# A nanobody against RsfS, side chain by side chain

A helical tyrosine, offering both an aromatic ring and a hydroxyl, marks this site on ribosomal silencing factor RsfS from Fibrobacterota. Around it lie leucines, tryptophans, charged strand residues and a loop.

Target sequence: MKNTAEKPLGGKELVDVVVKSAQEKLAEEIVVIDISELHGTADWFIICQGDNTVHNSAIAGGIVGSTKELGTRPWREEGSEEGRWVLIDYSDVVVHIMLPELRTYYDLEELWSKGKRTDIPGASS

Starting nanobody sequence: QLQLVESGGGLVQAGGSMRLSCAASRNIIHYIVGWHRQAPGKQRELVAKILDGATNYADSVKGRFTISRDNTKNTVYLQMNSLKVEDTAVYYCAANRLGSPREYWGQGTQVTVSS

In silico complex, binder last:
């Protein structure tokens, strides 16, 4: 029998919370890539963009706040104060919130093009 | 700070092969690492990049060049096959930590392909 405390969010459940939080903060061009079959250090990449650095920081705050309310904190967070490229690392899920020009320059989506890509529709249009 | 040192360049005949190495001063597991090149009088261009196990290549080198990583040695390699005269350039290793647009650059290594 297992009588363990419910563990923090992980896997697809965590992906879903992150996506919903990003949408609530009006993140654009949200992409989810399942890389679990590619033997990387993570199972999921989530990439999105805001209009400017302040918007990116707000998206990051929304995500971290929502997952924290559900008992899950990132292992590492980079760039949230500057907002040009924010990394939120939950270990099995890694989130990138980038200015459009940096997203294009680094092209993380092409790097992981062998993963299973899902494009998340924008807010109701 | 991250320091990058390239090695392995030199003179090679067209059609030949060469392997470049980029040794990092610390663990680079959380870094995107790329090889760039700059021919005289031209702009620097991306040749290949690697993040974890994922790779990407410029069209001009796809199928001929292979980027790889040895995490135990903090080293990234560029295997260059079927070299052409137009591959002649100074090759630079560059890296940035995920979540940081600050790039660290090596000093470069000359590759010269003779016909």
């Amino acid at each position: 029998m297992k009588n363990t405390a419910e563990k923090p969010l992980g896997g697809k459940e965590l992906v879903d919370v992150v996506v919903k939080s990003a949408q609530e903060k009006l993140a654009e061009e949200i992409v989810v890539i399942d890389i679990s079959e590619l033997h990387g250090t993570a199972d999921w990449f989530i990439i999105c963009q805001g209009d400017n650095t302040v918007h990116n920081s707000a998206i990051a705050g929304g995500i971290v706040g929502s997952t924290k309310e559900l008992g899950t904190r990132p292992w590492r967070e980079e760039g949230s104060e500057e907002g040009r490229w924010v990394l939120i690392d939950y270990s099995d899920v890694v989130v990138h919130i980038m200015l459009p020009e940096l997203r294009t320059y680094y092209d993380l989506e092409e790097l992981w093009s062998k993963g299973k890509r899902t494009d998340i529709p924008g807010a109701s249009s | 700070q991250l320091q990058l040192v390239e090695s392995g360049g030199g003179l090679v005949q067209a059609g030949g092969s060469m392997r470049l190495s980029c040794a990092a001063s610390r663990n680079i597991i959380h870094y995107i690492v790329g090889w760039h090149r700059q021919a005289p009088g031209k702009q620097r261009e991306l040749v290949a990049k690697i993040l974890d196990g994922a790779t990407n290549y410029a069209d001009s080198v796809k199928g001929r060049f292979t980027i790889s990583r040895d995490n135990t040695k903090n080293t990234v390699y560029l295997q260059m096959n079927s070299l052409k005269v137009e591959d002649t350039a100074v090759y630079y290793c560059a890296a940035n930590r995920l979540g940081s647009p600050r790039e660290y650059w090596g000093q470069g290594t000359q590759v010269t392909v003779s016909s």

All structures and binding outcomes here are computed, not measured. Numbering runs sequentially along each chain and follows no antibody scheme. Residues are the nanobody's unless marked as the target's. Each trial is compared with the parent, the best design so far, and substitutions are carried forward only where stated.

## CDR3, the tyrosines and the strands

Trial 1. Glu103 lies against target Tyr105 and hydrogen-bonds to it. Is Glu103Phe expected to keep, gain or lose binding?

Result: It is expected to lose a great deal. Phe103 contacts target Tyr105 and Tyr106, while Pro101 trades target Arg84 for Tyr106. Added ring contact apparently cannot replace the hydrogen bond.

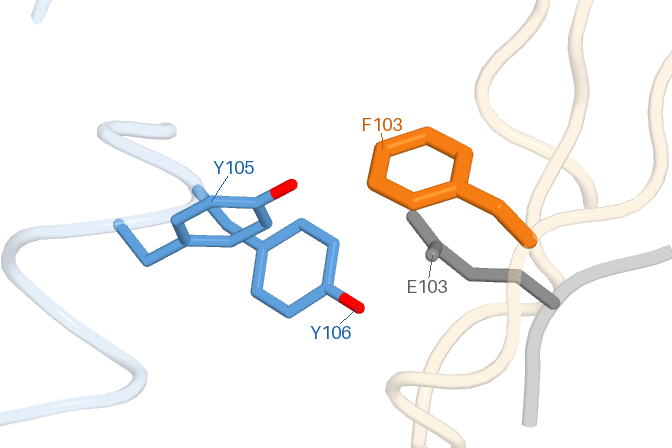
Glu103Phe beside target Tyr105 and Tyr106, with the old side chain gray, the new one orange and target residues blue. Throughout, dashed lines are the polar contacts of just the one model drawn; a bond that most other predictions lack is treated as absent in the text.

Trial 2. Ser100 only grazes target Trp85. Is predicted binding lower or higher after Ser100Trp?

Result: Lower. Trp100 gains a hydrogen bond to target Glu78, so the contacts do not explain the loss, though so large a ring may be hard to accommodate.

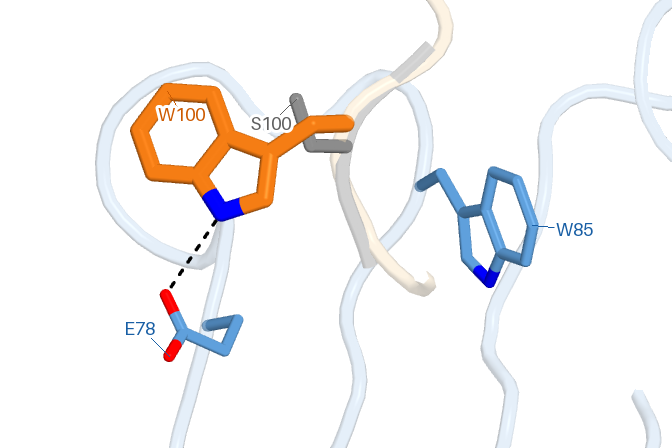
Ser100Trp with target Glu78 and Trp85.

## CDR2 and the helical surface

Trial 3. Lys49 hydrogen-bonds to the backbone of target Tyr106 and rests on target Leu111, while Gly53 has no consistent contact. Do Lys49Leu and Gly53His together hurt predicted binding?

Result: Yes, they do. Both new side chains make only faint contact. Asn96 and Glu103 gain hydrogen bonds to target Tyr106, but Glu103 no longer lies against target Tyr105. Losing lysine's backbone bond is a plausible cause, although neither substitution is tested alone.

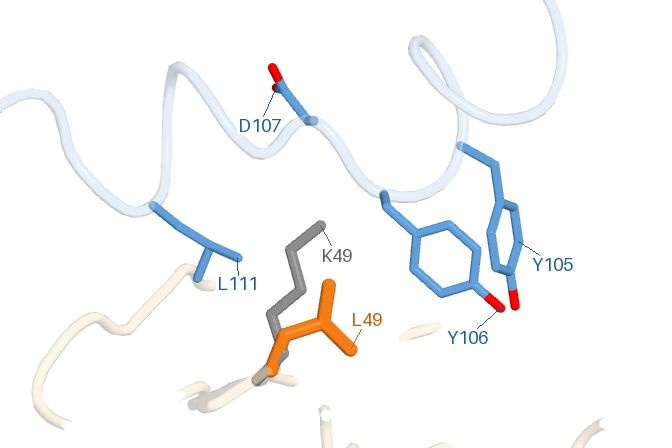
Lys49Leu with target Tyr105, Tyr106, Asp107 and Leu111.

Trial 4. Leu51 sits against Leu111 on a target helix. Would Leu51Asn bind more weakly than the parent, or more strongly?

Result: Far more weakly, by prediction. The variant cannot be placed reliably on the target. A polar amide probably suits this hydrophobic patch poorly.

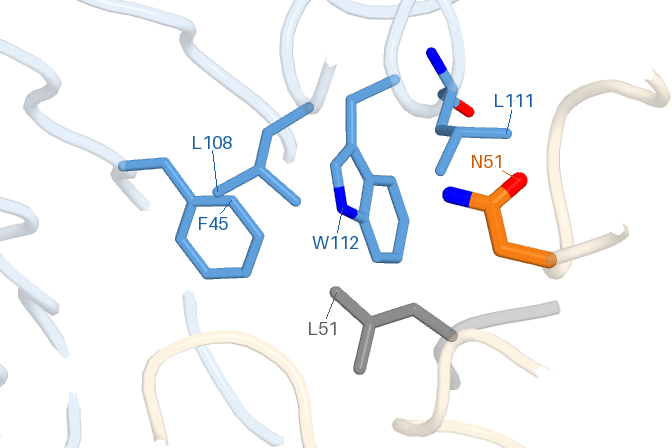
Leu51Asn among target Phe45, Leu108, Leu111 and Trp112.

Trial 5. Gly53 has no steady partner, and Asn96 in CDR3 leans on target Tyr106. What happens when Gly53Tyr and Asn96Trp go in together?

Result: Predicted binding decreases sharply. Tyr53 reaches target His39 and Gly40, and Trp96 still meets target Tyr106. Crowding is possible, but the contacts do not show which substitution is responsible.

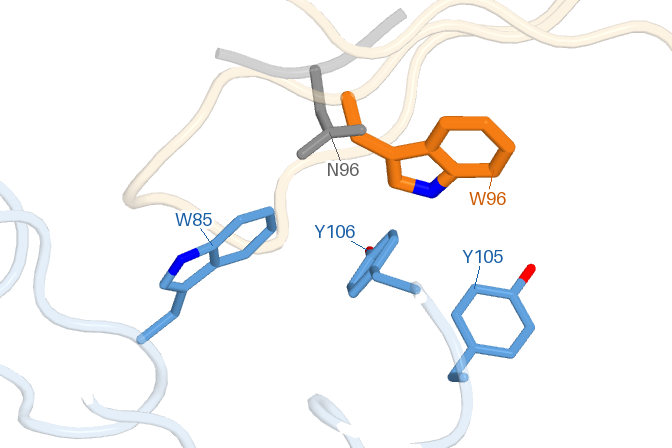
Asn96Trp with target Trp85, Tyr105 and Tyr106.

## The hydrophobic patches and the target loop

Trial 6. Leu98 in CDR3 nestles against the target's strand residues Trp85, Leu87 and His96. Should Leu98Val keep, gain or lose binding?

Result: A large loss is predicted. Val98 retains target Trp85 and Leu87 but misses target His96, and His30 loses its hydrogen bond to target Arg76. Valine, shorter and branched nearer the backbone, probably fills this space less well.

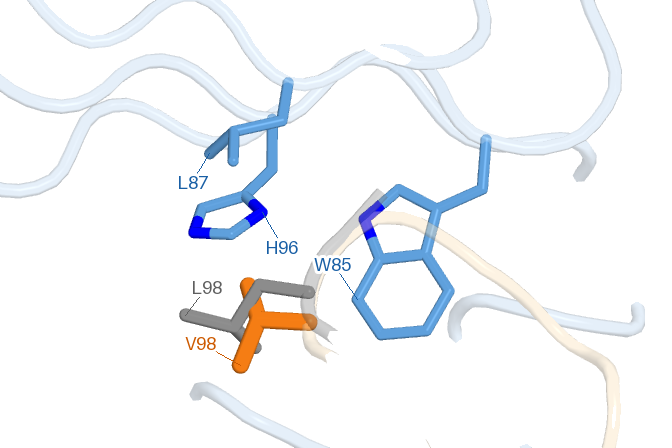
Leu98Val against target Trp85, Leu87 and His96.

Trial 7. Asp52 in CDR2 contacts target Gly40 and Trp112 and hydrogen-bonds to the backbone of target Thr41. Does Asp52Asn leave modelled binding lower or higher?

Result: Lower. Asn52 merely brushes target Thr41. The side chains are similar in size, which suggests that the charged carboxylate is the better partner for this loop's backbone.

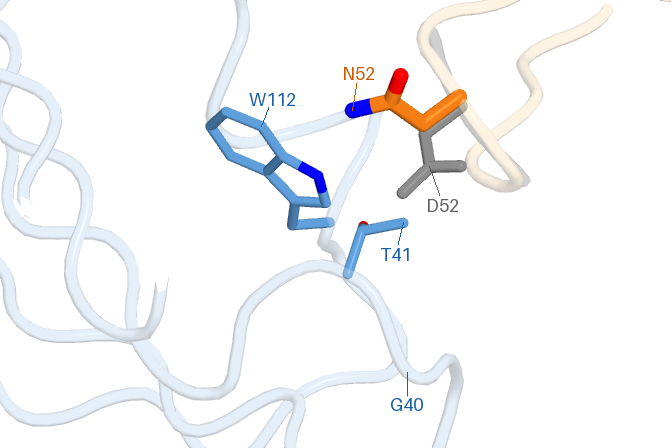
Asp52Asn with target Gly40, Thr41 and Trp112.

Trial 8. Leu51 makes a hydrophobic contact with target Leu111. Does Leu51Lys hurt binding?

Result: Yes, predicted binding suffers badly. No dependable binding arrangement emerges. Lysine has a long carbon chain, but burying its charged tip among nonpolar residues is probably costly.

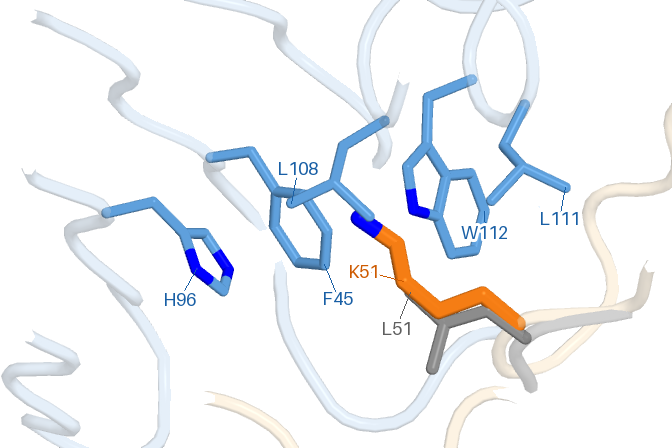
Leu51Lys laid onto the parent's pose, with target Phe45, Leu108, Leu111 and Trp112.

## CDR3 along the strands and helix

Trial 9. Leu98 spans target Trp85, Leu87 and His96. Would Leu98Met be a weaker or a stronger binder than the parent?

Result: Weaker, by prediction. Met98 keeps only target His96, while Ile32 picks up target Trp85. The loss is smaller than with valine, but both results suggest that leucine's shape matters as well as its hydrophobicity.

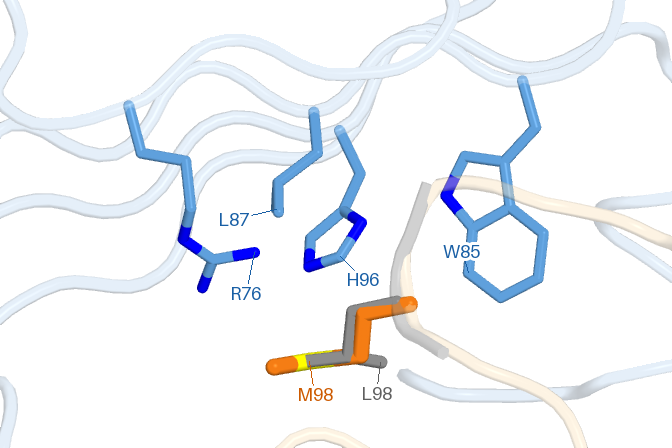
Leu98Met with target Arg76, Trp85, Leu87 and His96.

Trial 10. Ser100 has just a glancing contact with target Trp85. What happens to binding with Ser100Phe?

Result: Predicted binding stays about the same, and the parent is retained. Phe100 lies against target Glu78, and Pro101 gains target Trp85. This ring, smaller than tryptophan's, seems tolerated, but the extra contacts bring no evident benefit.

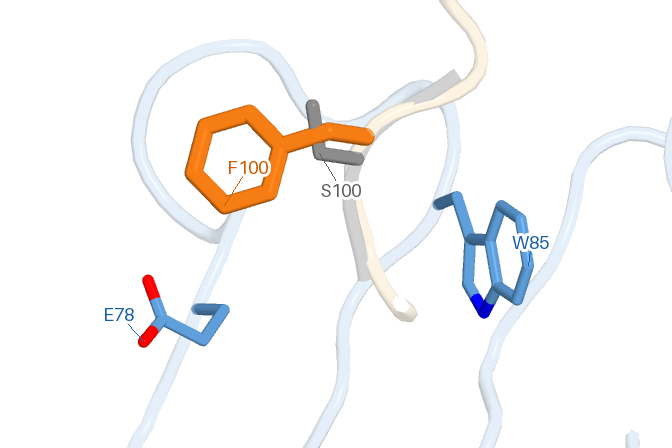
Ser100Phe with target Glu78 and Trp85.

Trial 11. Glu103 holds target Tyr105 through close contact and a hydrogen bond. Is Glu103Trp expected to keep, gain or lose binding?

Result: It is expected to lose heavily, and its position on the target becomes uncertain. Both aromatic replacements fare poorly, pointing to a need for glutamate's hydrogen-bond acceptor.

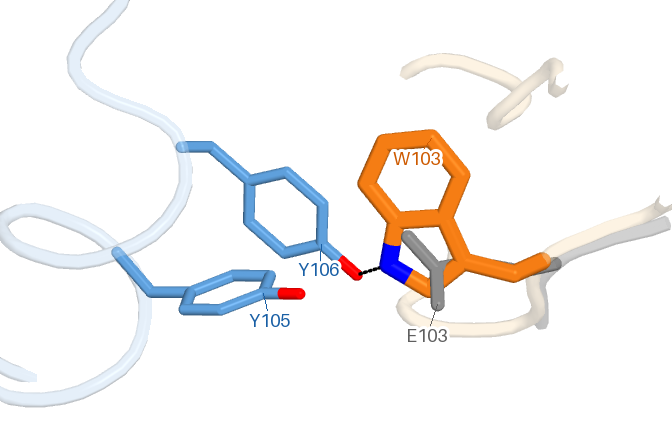
Glu103Trp beside target Tyr105 and Tyr106.

Trial 12. Ser100 sits at the fringe of target Trp85. Is computed binding lower or higher after Ser100Asp?

Result: Higher, and Ser100Asp joins the parent. Asp100 still only skims target Trp85. Pro101 gains contact with that ring, while Leu98 loses target His96. Pro101 makes the same gain with Phe100, so the contacts do not explain the improvement. Aspartate may influence the loop's shape or local charge.

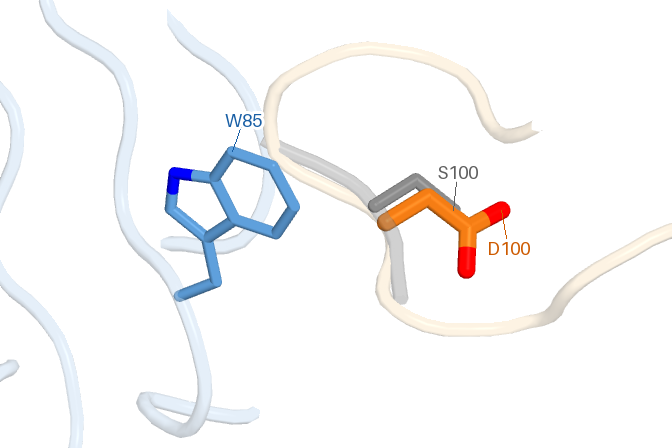
Ser100Asp beside target Trp85.

## CDR2 between loop and helix

Trial 13. Gly53 lightly touches target His39, and Asn56 hydrogen-bonds to target Glu110. Do Gly53Val and Asn56Ala together hurt binding?

Result: No, they are predicted to help, and both are carried forward. Val53 fits against target Leu38, His39, Gly40 and Trp112, and Ala56 rests on target Glu110. Lys49 gains a hydrogen bond to the backbone of target Asp107, and Ile32 reaches target Trp85 and Leu108. Valine may fill a gap, but the credit belongs to the pair.

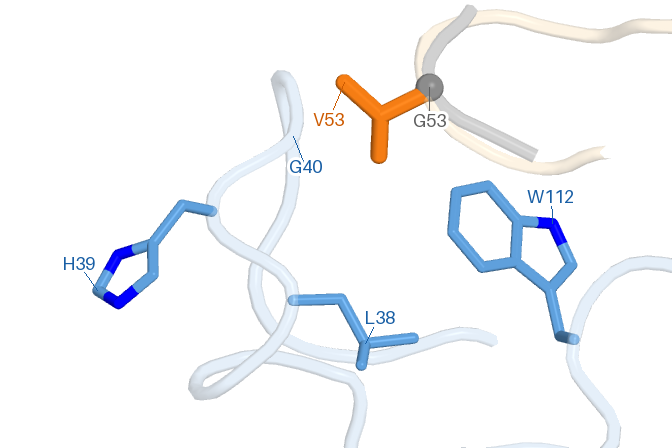
Gly53Val with target Leu38, His39, Gly40 and Trp112.

Trial 14. Ala54 lies against target Leu111 and Trp112. Would Ala54Ile bind more weakly or more strongly than the parent?

Result: More weakly, as modelled. Ile54 keeps both partners and adds target Leu38, but Asp52 loses its close fit with target Gly40, Thr41 and Trp112. The larger side chain probably gains contact at its neighbor's expense.

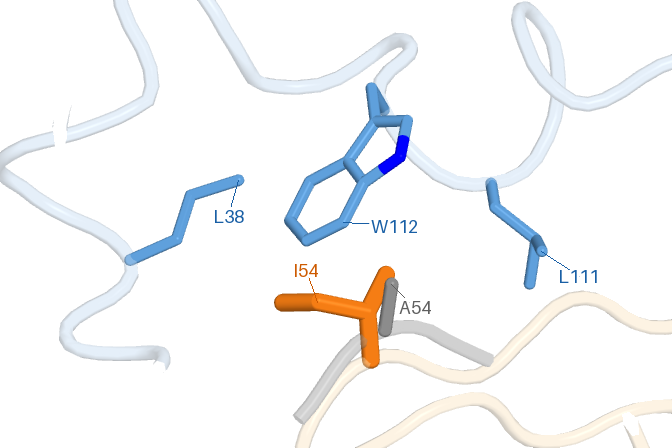
Ala54Ile with target Leu38, Leu111 and Trp112.

## CDR3 and the target's aromatic rings

Trial 15. Gly99 passes lightly over target Glu78, Gly79, Trp85 and Leu87. What happens to binding on introducing Gly99Leu?

Result: Predicted binding falls steeply, and the model offers no trustworthy placement. The loop may lack room for a side chain here, or need a backbone bend that glycine adopts most easily.

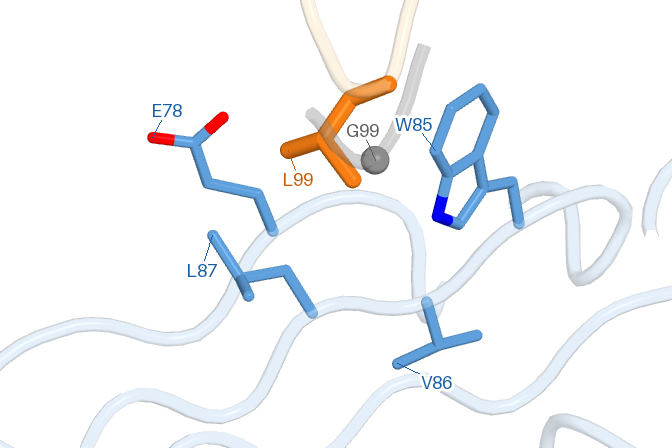
Gly99Leu with target Glu78, Trp85, Val86 and Leu87.

Trial 16. Asn96 rests against target Tyr106. Should Asn96Ser keep, gain or lose binding?

Result: A gain is predicted, and Asn96Ser enters the parent. Ser96 keeps the contact and adds a hydrogen bond to the tyrosine. Ile32 shifts from target Trp85 and Leu108 to target Leu111. The short hydroxyl side chain probably offers better bonding geometry in this space.

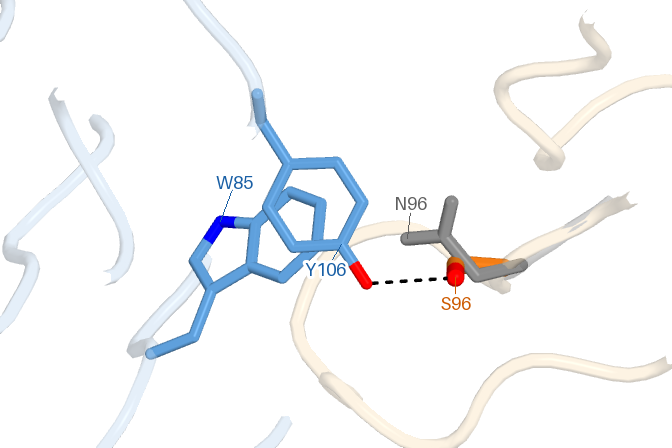
Asn96Ser with target Trp85 and Tyr106.

## Across the helical and strand surfaces

Trial 17. In the current parent, Leu51 still contacts target Leu111. Is predicted binding lower or higher after Leu51Asn in this background?

Result: Much lower, again without a reliable placement. The gains elsewhere apparently do not relieve the need for a hydrophobic residue here.

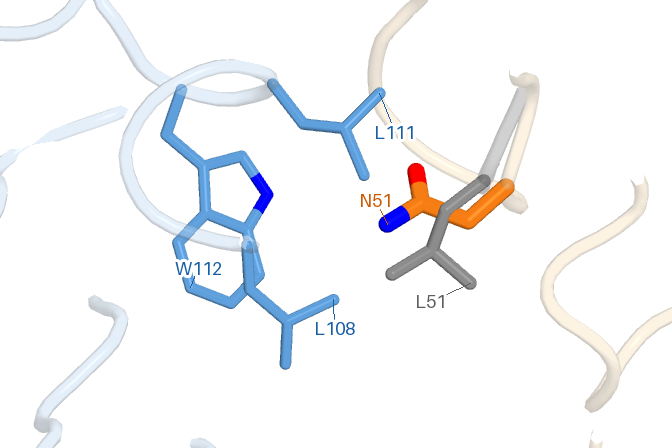
Leu51Asn laid onto the parent's pose, with target Leu108, Leu111 and Trp112.

Trial 18. Leu98 now lies against target Trp85 and His96. Does Leu98His hurt predicted binding?

Result: Yes, severely. His98 hydrogen-bonds to target Arg76 and Glu78 and contacts target Trp85 and Leu87. Gly99 gains a backbone hydrogen bond with target Trp85 and Ala56 reaches target Leu111, while Asp52 loosens against target Thr41. New polar bonds seemingly cannot make up for leucine's nonpolar fit.

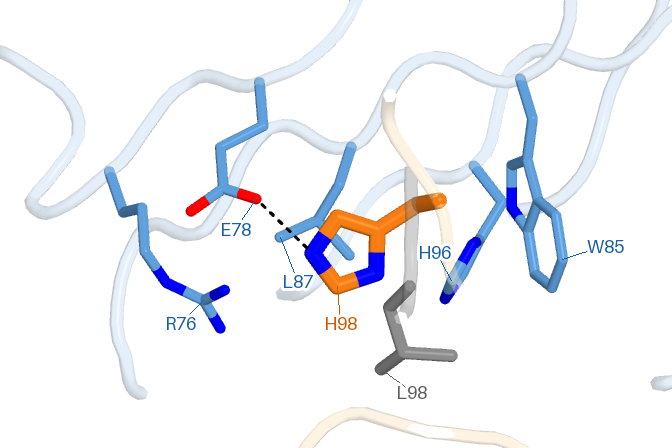
Leu98His with target Arg76, Glu78, Trp85, Leu87 and His96.

Trial 19. Ile32 in CDR1 contacts target Tyr106 and Leu111, and Gly99 skims target Glu78, Gly79, Trp85 and Leu87. Would Ile32Asn with Gly99Asn weaken or strengthen binding?

Result: The pair is predicted to weaken it greatly, leaving the complex's geometry uncertain. Removing a hydrophobic contact or replacing the glycine could each be responsible.

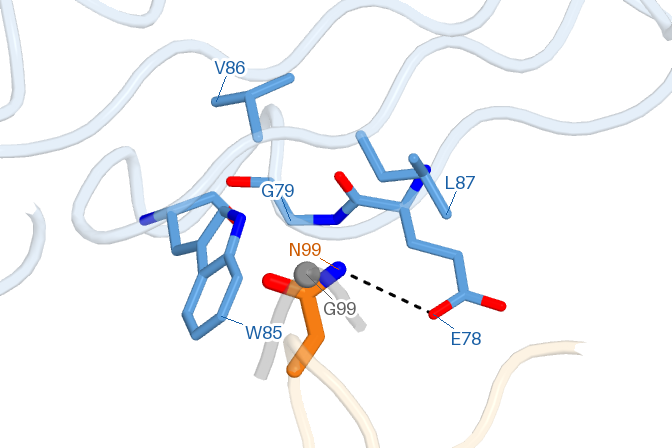
Gly99Asn with target Glu78, Gly79, Trp85, Val86 and Leu87.

## The whole interface

The best design is that of trial 16, carrying Gly53Val, Asn56Ala, Asn96Ser and Ser100Asp. It is predicted to bind far better than the start, and its interface is modelled with confidence.

Final sequence: QLQLVESGGGLVQAGGSMRLSCAASRNIIHYIVGWHRQAPGKQRELVAKILDVATAYADSVKGRFTISRDNTKNTVYLQMNSLKVEDTAVYYCAASRLGDPREYWGQGTQVTVSS

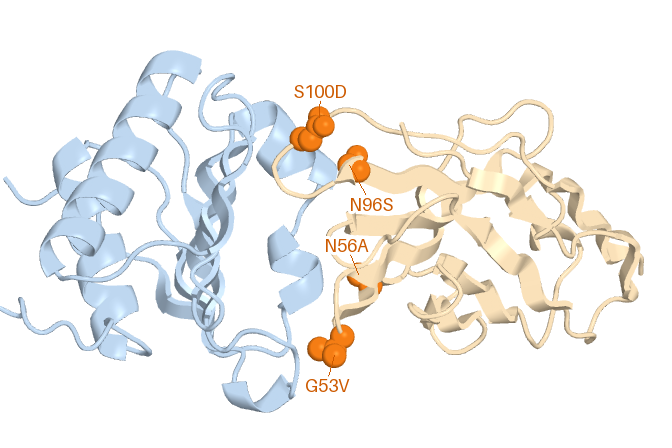
The final complex, with the target pale blue, the nanobody pale orange and side chains that differ from the start as orange spheres.

The predictions favor a binder anchored by leucines, with Leu51 on the target's helical Leu111 and Leu98 on the strand patch around target Trp85. Polar contacts surround them: Asp52 bonds to target Thr41, Glu103 to target Tyr105, and the small Ser96 to target Tyr106. Lys49, bonded to the target's backbone, and hydrophobic Ile32 also look worth keeping, though each is changed only as part of a pair.

At the edges, the predictions prefer Val53 together with Ala56, a small residue at 54, glycine at 99 and aspartate at 100. They disfavor polar replacements for either leucine, differently shaped hydrophobic residues at 98, a neutral amide at 52 and aromatic rings at 103, even where a substitution adds contacts.